# Reading an antibody interface with a YbhB/YbcL protein, edit by edit

The target was a Raf kinase inhibitor-like protein of the YbhB/YbcL family. The site, approached here by an antibody Fv, consisted almost entirely of loops and mixed charged side chains with nonpolar patches.

Target sequence: MEITSPAFKHEHPIPKKYTCEGEDLSPPLVFQDVPSNAKSLTLIMEDPDAPRGVFDHWIVWNLPPHLMTLAEGAQVPMEGKNSFHVDKYRGPCPPPGSPHRYVIQVYALDIQLNLPTGSSKKRVLEAMEGHILAKAVLIGKYQR

Starting Fv: VH: QVQLQESGPGLVKPSQTLSLTCSFSGFSINTGGGSKGWIRQPSGKGLEWLAYIRDRDIKSYNPSLKSRLTISKDTSKNQVSLKITSVTAADTAVYFCARFLPGFAEYWGQGTLVTVSS VL: DIQMTQSTSSLSASVGDRVTITCRASQRINDLVAWYQQKPGKAVKLLIYYTDVLESGVPSRFSGSGSGTDYTLTISSLQQEDFATYFCQQSYNDLWTFGQGTKLEIK

The two are predicted to dock like this:
Amino acid sequence: MEITSPAFKHEHPIPKKYTCEGEDLSPPLVFQDVPSNAKSLTLIMEDPDAPRGVFDHWIVWNLPPHLMTLAEGAQVPMEGKNSFHVDKYRGPCPPPGSPHRYVIQVYALDIQLNLPTGSSKKRVLEAMEGHILAKAVLIGKYQR
Amino acid sequence: QVQLQESGPGLVKPSQTLSLTCSFSGFSINTGGGSKGWIRQPSGKGLEWLAYIRDRDIKSYNPSLKSRLTISKDTSKNQVSLKITSVTAADTAVYFCARFLPGFAEYWGQGTLVTVSS
Amino acid sequence: DIQMTQSTSSLSASVGDRVTITCRASQRINDLVAWYQQKPGKAVKLLIYYTDVLESGVPSRFSGSGSGTDYTLTISSLQQEDFATYFCQQSYNDLWTFGQGTKLEIK
Repeated sequence: MEITSPAFKHEHPIPKKYTCEGEDLSPPLVFQDVPSNAKSLTLIMEDPDAPRGVFDHWIVWNLPPHLMTLAEGAQVPMEGKNSFHVDKYRGPCPPPGSPHRYVIQVYALDIQLNLPTGSSKKRVLEAMEGHILAKAVLIGKYQR
Repeated sequence: QVQLQESGPGLVKPSQTLSLTCSFSGFSINTGGGSKGWIRQPSGKGLEWLAYIRDRDIKSYNPSLKSRLTISKDTSKNQVSLKITSVTAADTAVYFCARFLPGFAEYWGQGTLVTVSS
Repeated sequence: DIQMTQSTSSLSASVGDRVTITCRASQRINDLVAWYQQKPGKAVKLLIYYTDVLESGVPSRFSGSGSGTDYTLTISSLQQEDFATYFCQQSYNDLWTFGQGTKLEIK
């Protein structure tokens, strides 16, 4: 299973459009080679380089398992609370200095998650336990 | 150099609509990112966030005041405006415009005093 | 509604003193705290954001710390120009609230 973006390459800069310094839209994403028995996709975007620990930017679950693409700024079925405590995408906004990694993790699951909108990352991770068929990672970088 | 300048009526009568405008220079409200909006301070009191607007006209309002607030932008003039309806003496304050990033207000104007008096 | 409490409304100190201003949140706010300086007749100035990140151009004598519900602004050696009112602010859940302010006066 792979995840890519037409907007940036793995370990390359995220365009300003998808950050706090631009339109703050979610980036376009492409999913490939998802297991045929998958029932849903879960997506988690994190900044592991944040000064006070991992900072969550986007939490999504119950994407259709064979969804080929997400357009930029896509509407998604279920969104969880990020580290700003809002149920939506918030783009990169690191302190000025060294670039931060923005790690987009996609999980193919053999179930759909029975969680309400606004659920925490912890609840999503707990609900996925024992149901992960495959995982893929896309890393973008951003510097202010 | 980023500069924010508030423009307001100075004096407004009770029950009328208060209109404020913020002009940005050294920063494009259309392409510069973040949110643009308003914070006020009644005399001798603390700061109160009112509203902000971001690209694609996404708006956020202080819930306690939302029914009376309208925020808008004019990208051709590089301006952000706030209207407050049905004003009372409690709306007498210094009004600041600001540029917001997630978690903080990065740039502030010098503020403009608006007095609501009959 | 998340309340930010600055228990000290006024604080007197001398040039050269180490000054500590505290702010308490009514709940956990994931360290989303900023500190501002306000002087009469001047624009409000951002000092610190995300609890401990110093804004560009702010003197290194200013620092922030804290976690959970308790946050602190420290001025390591007070200067004449530091007379001002200091506000803390939180932005958890996009509901922006400010502390009542602490006025710093010279002895």

All structures and binding effects came from computation, and none was measured. Numbering is sequential along each chain, with no antibody scheme applied, and binder residues are marked VH or VL.

In the starting model, VH lay against target Cys20, Glu23 and Leu25, while VL reached target Arg52, Phe55, the Ser83 to Val86 stretch, Arg90 and Pro95. Each candidate was built from, and compared with, the best design so far, which I call the baseline.

## VH G34I

The G34I variant was predicted to bind the target far less avidly than the baseline. VH Gly34, in CDR-H1, had made a backbone-to-backbone hydrogen bond with target Cys20. Such a bond needs the main chains close together, and a branched isoleucine may have prevented that approach. The candidate had no reliable pose to confirm this, and it was dropped.

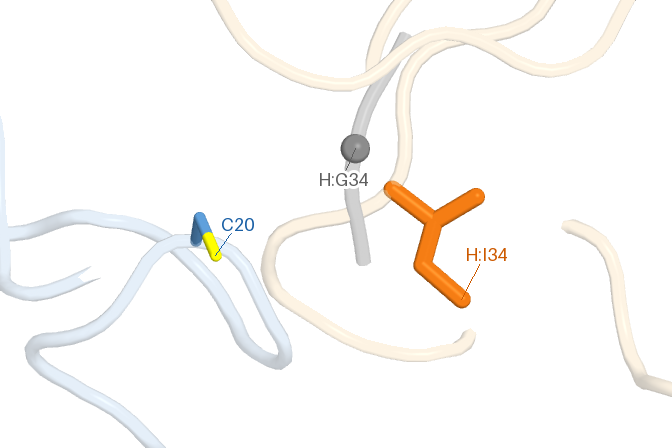
VH G34I beside target Cys20, overlaid on the baseline pose, with the old side chain gray, the new one orange and the target blue. Each close-up shows one of several predicted models, with close polar atoms joined by dashes; the discussion ignores those that don't recur across predictions.

## VH D55K and VL D94F

Per the model, binding after D55K and D94F moved sharply downward from the baseline. VH Asp55 had only grazed target Gly22 and Glu23, whereas VL Asp94, in CDR-L3, had rested against target Val86 and formed a salt bridge with Arg90. Phenylalanine cannot supply that charge, making it the more obvious suspect, but the edits came together and the new contacts were uncertain. Neither was kept.

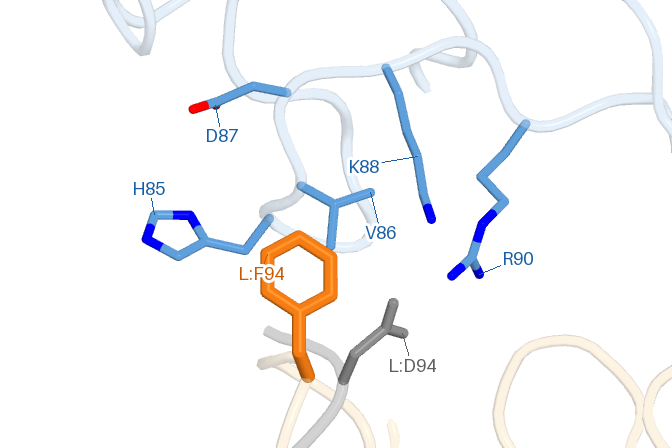
VL D94F overlaid on the baseline pose, near target His85, Val86, Lys88 and Arg90.

## VH R56G

Benchmarked against the baseline, the R56G variant ranked far lower for predicted binding. In CDR-H2, VH Arg56 had paired its charge with target Glu23 and lain against Leu25. Glycine offers neither charge nor packing surface, and it can also loosen a loop. The model could not place this candidate with confidence, so any of those might have mattered. The arginine stayed.

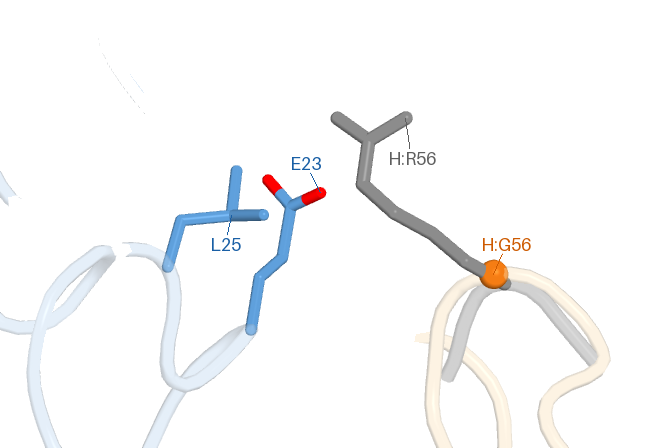
VH R56G overlaid on the baseline pose, with target Glu23 and Leu25.

## VH R56S and VH P102A

The variant carrying R56S and P102A engaged the target much less strongly in the model than the baseline did. Serine was presumably too short to replace VH Arg56 at target Glu23 and Leu25. Meanwhile, CDR-H3 gave up the rigid ring of VH Pro102, which had nestled against target Cys20 and Phe84. No trustworthy pose emerged, the blame could not be divided, and both edits were discarded.

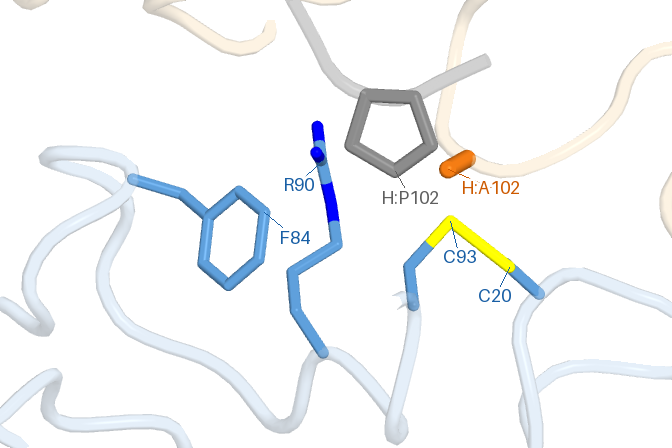
VH P102A with target Cys20, Phe84, Arg90 and Cys93.

## VH P102I

With P102I, the binder was expected to rank far below the baseline. Isoleucine kept the position nonpolar, which might have seemed enough for target Cys20 and Phe84, yet the complex could not be modelled reliably. I would infer that proline's compact shape or its restraint on the backbone mattered beyond simple hydrophobicity. The proline was retained.

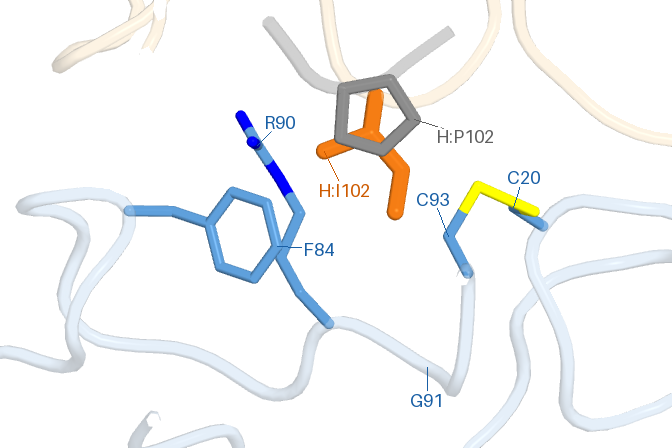
VH P102I among target Cys20, Phe84, Arg90, Gly91 and Cys93.

## VH T31V

According to the structural model, T31V decreased binding relative to the baseline. VH Thr31, in CDR-H1, had made only glancing contact with target Glu21, and valine is nearly the same shape, with a methyl in place of the hydroxyl. That marginal contact did not explain the loss, and the candidate's own pose was uncertain. The starting design remained the baseline.

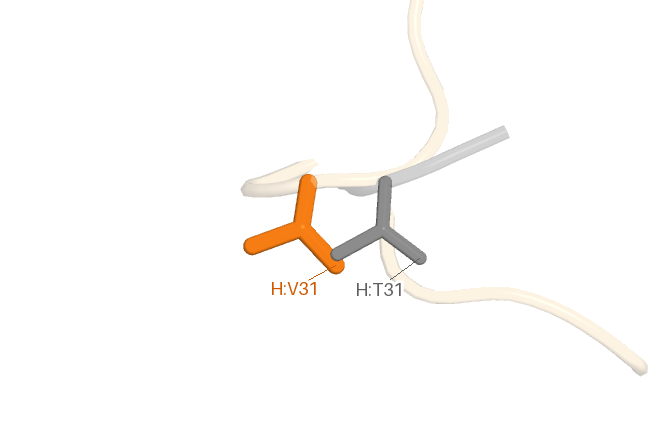
VH T31V, with no target residue near enough to be drawn.

## VL Y92D

The Y92D variant was predicted to bind more avidly than the baseline. VL Tyr92, in CDR-L3, had hydrogen-bonded to target His85 and packed against it, and the smaller aspartate did both as well. A carboxylate is a good acceptor for a histidine NH, which may have helped.

Contacts also changed elsewhere. VL Asn30 moved its hydrogen bond from the backbone of target Ser83 to that of Phe84, and VL Tyr50 gained one to the backbone of target Cys93. VL Asp31 and VL Thr51 stopped packing against target Arg52. The benefit may therefore have been partly indirect. Y92D entered the baseline.

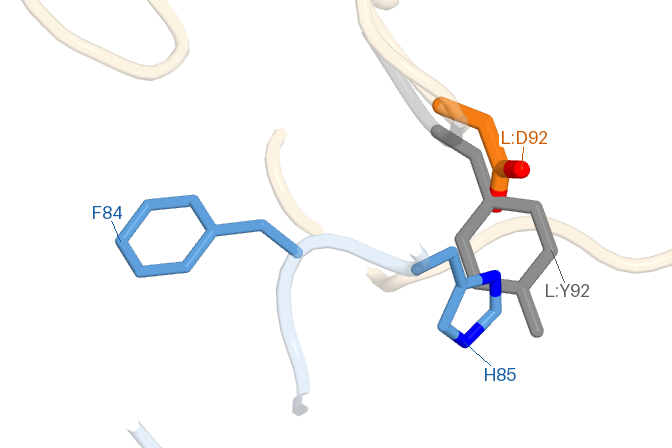
VL Y92D beside target Phe84 and His85.

## VL D94Q

After D94Q, modelled binding fell far below that of the new baseline. VL Asp94 had sat against target Val86 and paired with Arg90. Glutamine is polar but longer and uncharged, and it yielded no dependable pose. Together with the earlier candidate containing D94F, this suggested that the position needed a negative charge. The edit was rejected.

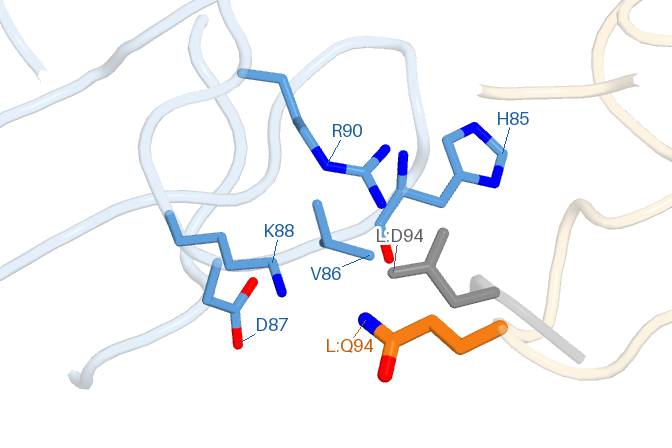
VL D94Q overlaid on the baseline pose, near target Val86, Asp87, Lys88 and Arg90.

## VH G32S and VH G33F

Set against the baseline, the candidate with G32S and G33F ranked much lower for computed binding. VH Gly32 had just brushed target Glu21, and VH Gly33 had skimmed target Cys20, Glu21 and Gly22. Light contact need not mean spare room: these glycines may have let CDR-H1 bend closely around the target loop. The edits were not tested separately, their contacts were unresolved, and neither went forward.

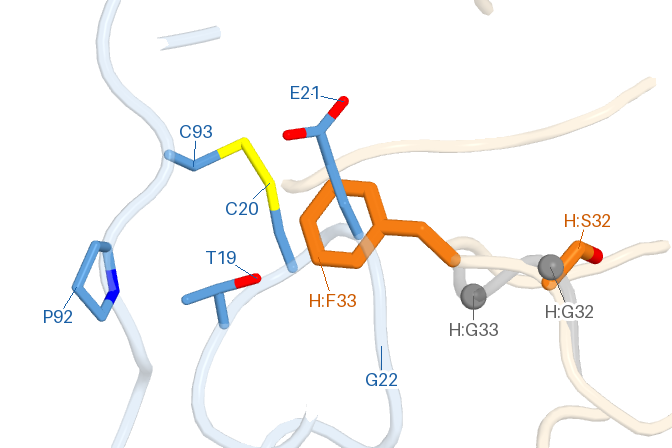
VH G32S and G33F overlaid on the baseline pose, near target Thr19 to Gly22, Pro92 and Cys93.

## VH F104Y

In the prediction, the F104Y variant engaged the target more strongly than the baseline did. VH Phe104, in CDR-H3, had scarcely reached target Arg144, while tyrosine formed a hydrogen bond with it. The likely explanation was that the edit preserved the aromatic ring and added a hydroxyl within reach of a polar partner. F104Y joined Y92D in the baseline.

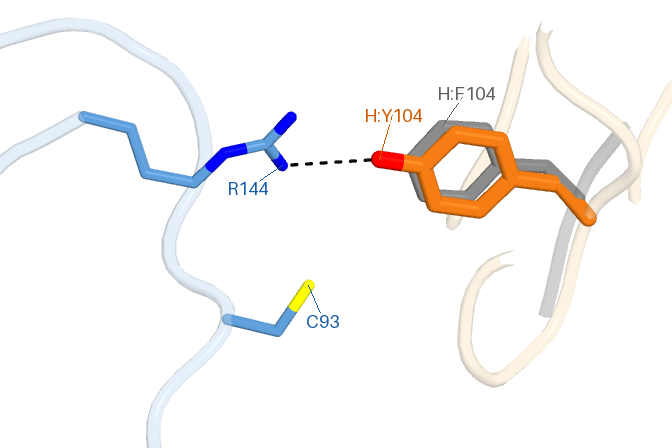
VH F104Y with target Cys93 and Arg144.

## VL N30H

With N30H, the binder was predicted to rank far beneath the baseline. VL Asn30, in CDR-L1, had hydrogen-bonded to the backbone of target Phe84 and leaned on His85. Histidine can form hydrogen bonds too, but its larger ring presents them in a different geometry, which perhaps did not suit this loop. The model settled on no convincing placement, and the asparagine stayed.

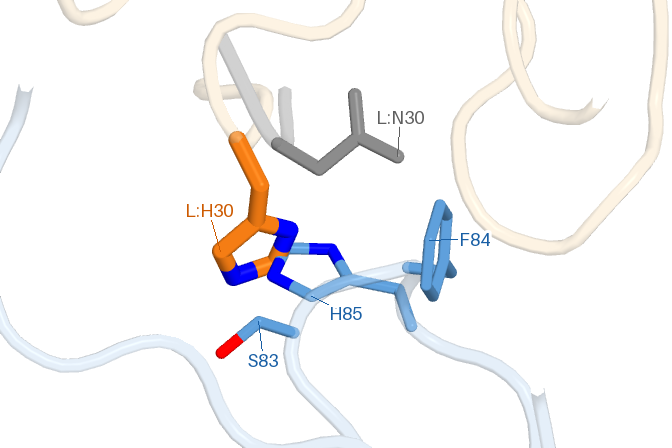
VL N30H overlaid on the baseline pose, alongside target Ser83, Phe84 and His85.

## VL D52S

According to the structural model, D52S greatly decreased binding compared with the baseline. VL Asp52, in CDR-L2, had formed a salt bridge with target Arg52 (the matching numbers are coincidental). A neutral serine cannot balance that arginine, so lost charge pairing was the plausible cause, although the new contacts could not be established. The baseline was unchanged.

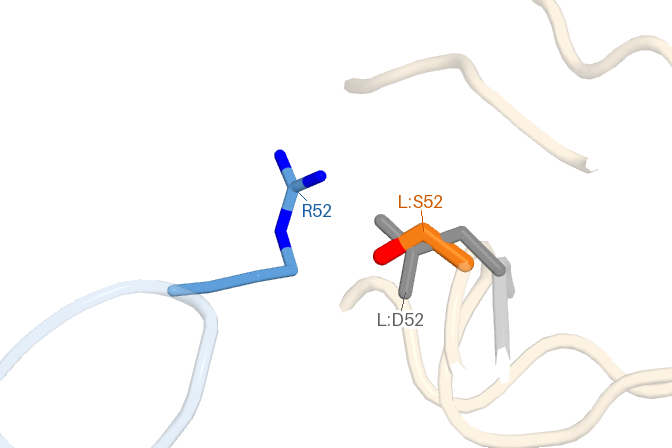
VL D52S and target Arg52.

## VH P102Q

Per the model, P102Q sent binding steeply downward from the baseline. A flexible, polar glutamine replaced the ring that had fitted against target Cys20 and Phe84, and no credible pose resulted. Since nonpolar isoleucine had also fared badly, as had alanine in a paired edit, the loss of proline's shape was a better common explanation than polarity. The edit was set aside.

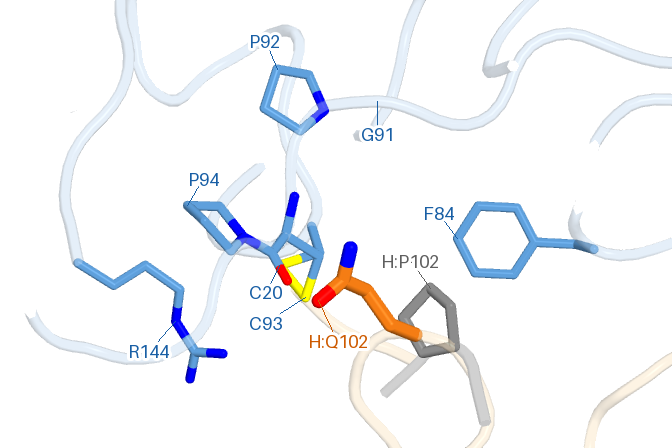
VH P102Q overlaid on the baseline pose, with target Cys20, Phe84, Gly91 to Pro94 and Arg144.

## VH D55H and VL Y49F

Benchmarked against the baseline, the candidate with D55H and Y49F ranked higher for predicted binding. VH Asp55 had by now been packing against target Glu23, and histidine kept that contact while removing a negative charge beside an acidic residue. In the framework, VL Tyr49 had only grazed target Pro95 and Pro96, whereas phenylalanine settled against Pro95, a natural nonpolar partner.

Elsewhere, VH Gly33 gained a main-chain hydrogen bond with target Glu21, and VL Asn30 regained its bond to the backbone of target Ser83. VH Glu106 lost a salt bridge with target Arg144. Both edits made chemical sense, but neither could be credited alone, and they entered the baseline together.

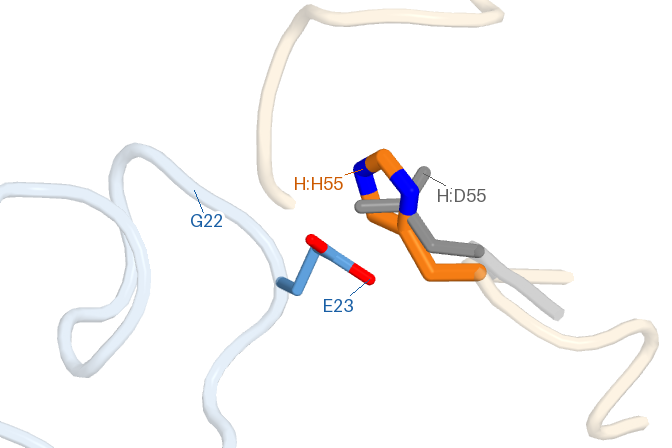
VH D55H beside target Gly22 and Glu23.

## VH R56M and VL N93F

As modelled, the variant with R56M and N93F engaged the target far less strongly than the baseline did. VH Arg56, by then without its salt bridge, had still packed against target Leu25, which methionine hardly reached. VL Phe93 kept the backbone hydrogen bond that asparagine had made with target Phe84 and added packing against His85.

However, the pose shifted. VH Gly33 lost its bond with target Glu21, VL Asn30 its packing against target His85, and VL Phe49 its packing against target Pro95. Those scattered losses apparently outweighed the local gain, though either edit could have caused them. Neither was kept.

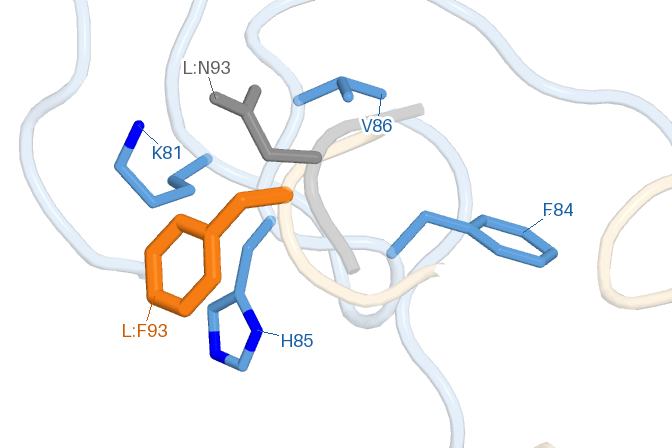
VL N93F with target Lys81, Phe84, His85 and Val86.

## The Fv with VH D55H, VH F104Y, VL Y49F and VL Y92D

The best design overall carried these four edits and ranked far above the starting Fv for predicted binding, with a confidently modelled interface.

Final sequence: VH: QVQLQESGPGLVKPSQTLSLTCSFSGFSINTGGGSKGWIRQPSGKGLEWLAYIRHRDIKSYNPSLKSRLTISKDTSKNQVSLKITSVTAADTAVYFCARFLPGYAEYWGQGTLVTVSS VL: DIQMTQSTSSLSASVGDRVTITCRASQRINDLVAWYQQKPGKAVKLLIFYTDVLESGVPSRFSGSGSGTDYTLTISSLQQEDFATYFCQQSDNDLWTFGQGTKLEIK

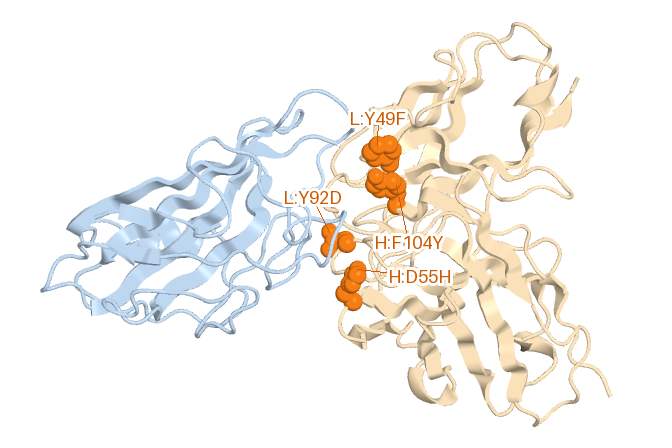
The whole final complex, with the target pale blue, the binder pale orange and side chains that differ from the start as orange spheres.

## What the predictions favored

Along the target's Cys20 loop, the predictions favored glycines at VH 33 and 34, which bonded backbone to backbone, and proline at VH 102 against target Cys20 and Phe84. Arginine was preferred at VH 56, beside target Leu25. Further nonpolar packing came from VL Phe49 and from the unedited VH Leu101, VL Leu32 and VL Val53.

The target's basic residues were best met by aspartate at VL 52 for Arg52, aspartate at VL 94 for Lys88 and Arg90, and tyrosine at VH 104 for Arg144. Around target His85, compact polar side chains did best, namely VL Asn30 and VL Asp92. Histidine at VH 55 was favored, though it was tested only alongside VL Phe49.

The changes to avoid, on these predictions, were adding bulk to the CDR-H1 glycines, replacing VH Pro102 or VH Arg56, enlarging VL Asn30, and neutralizing the aspartates at VL 52 and 94 that faced the target's arginines.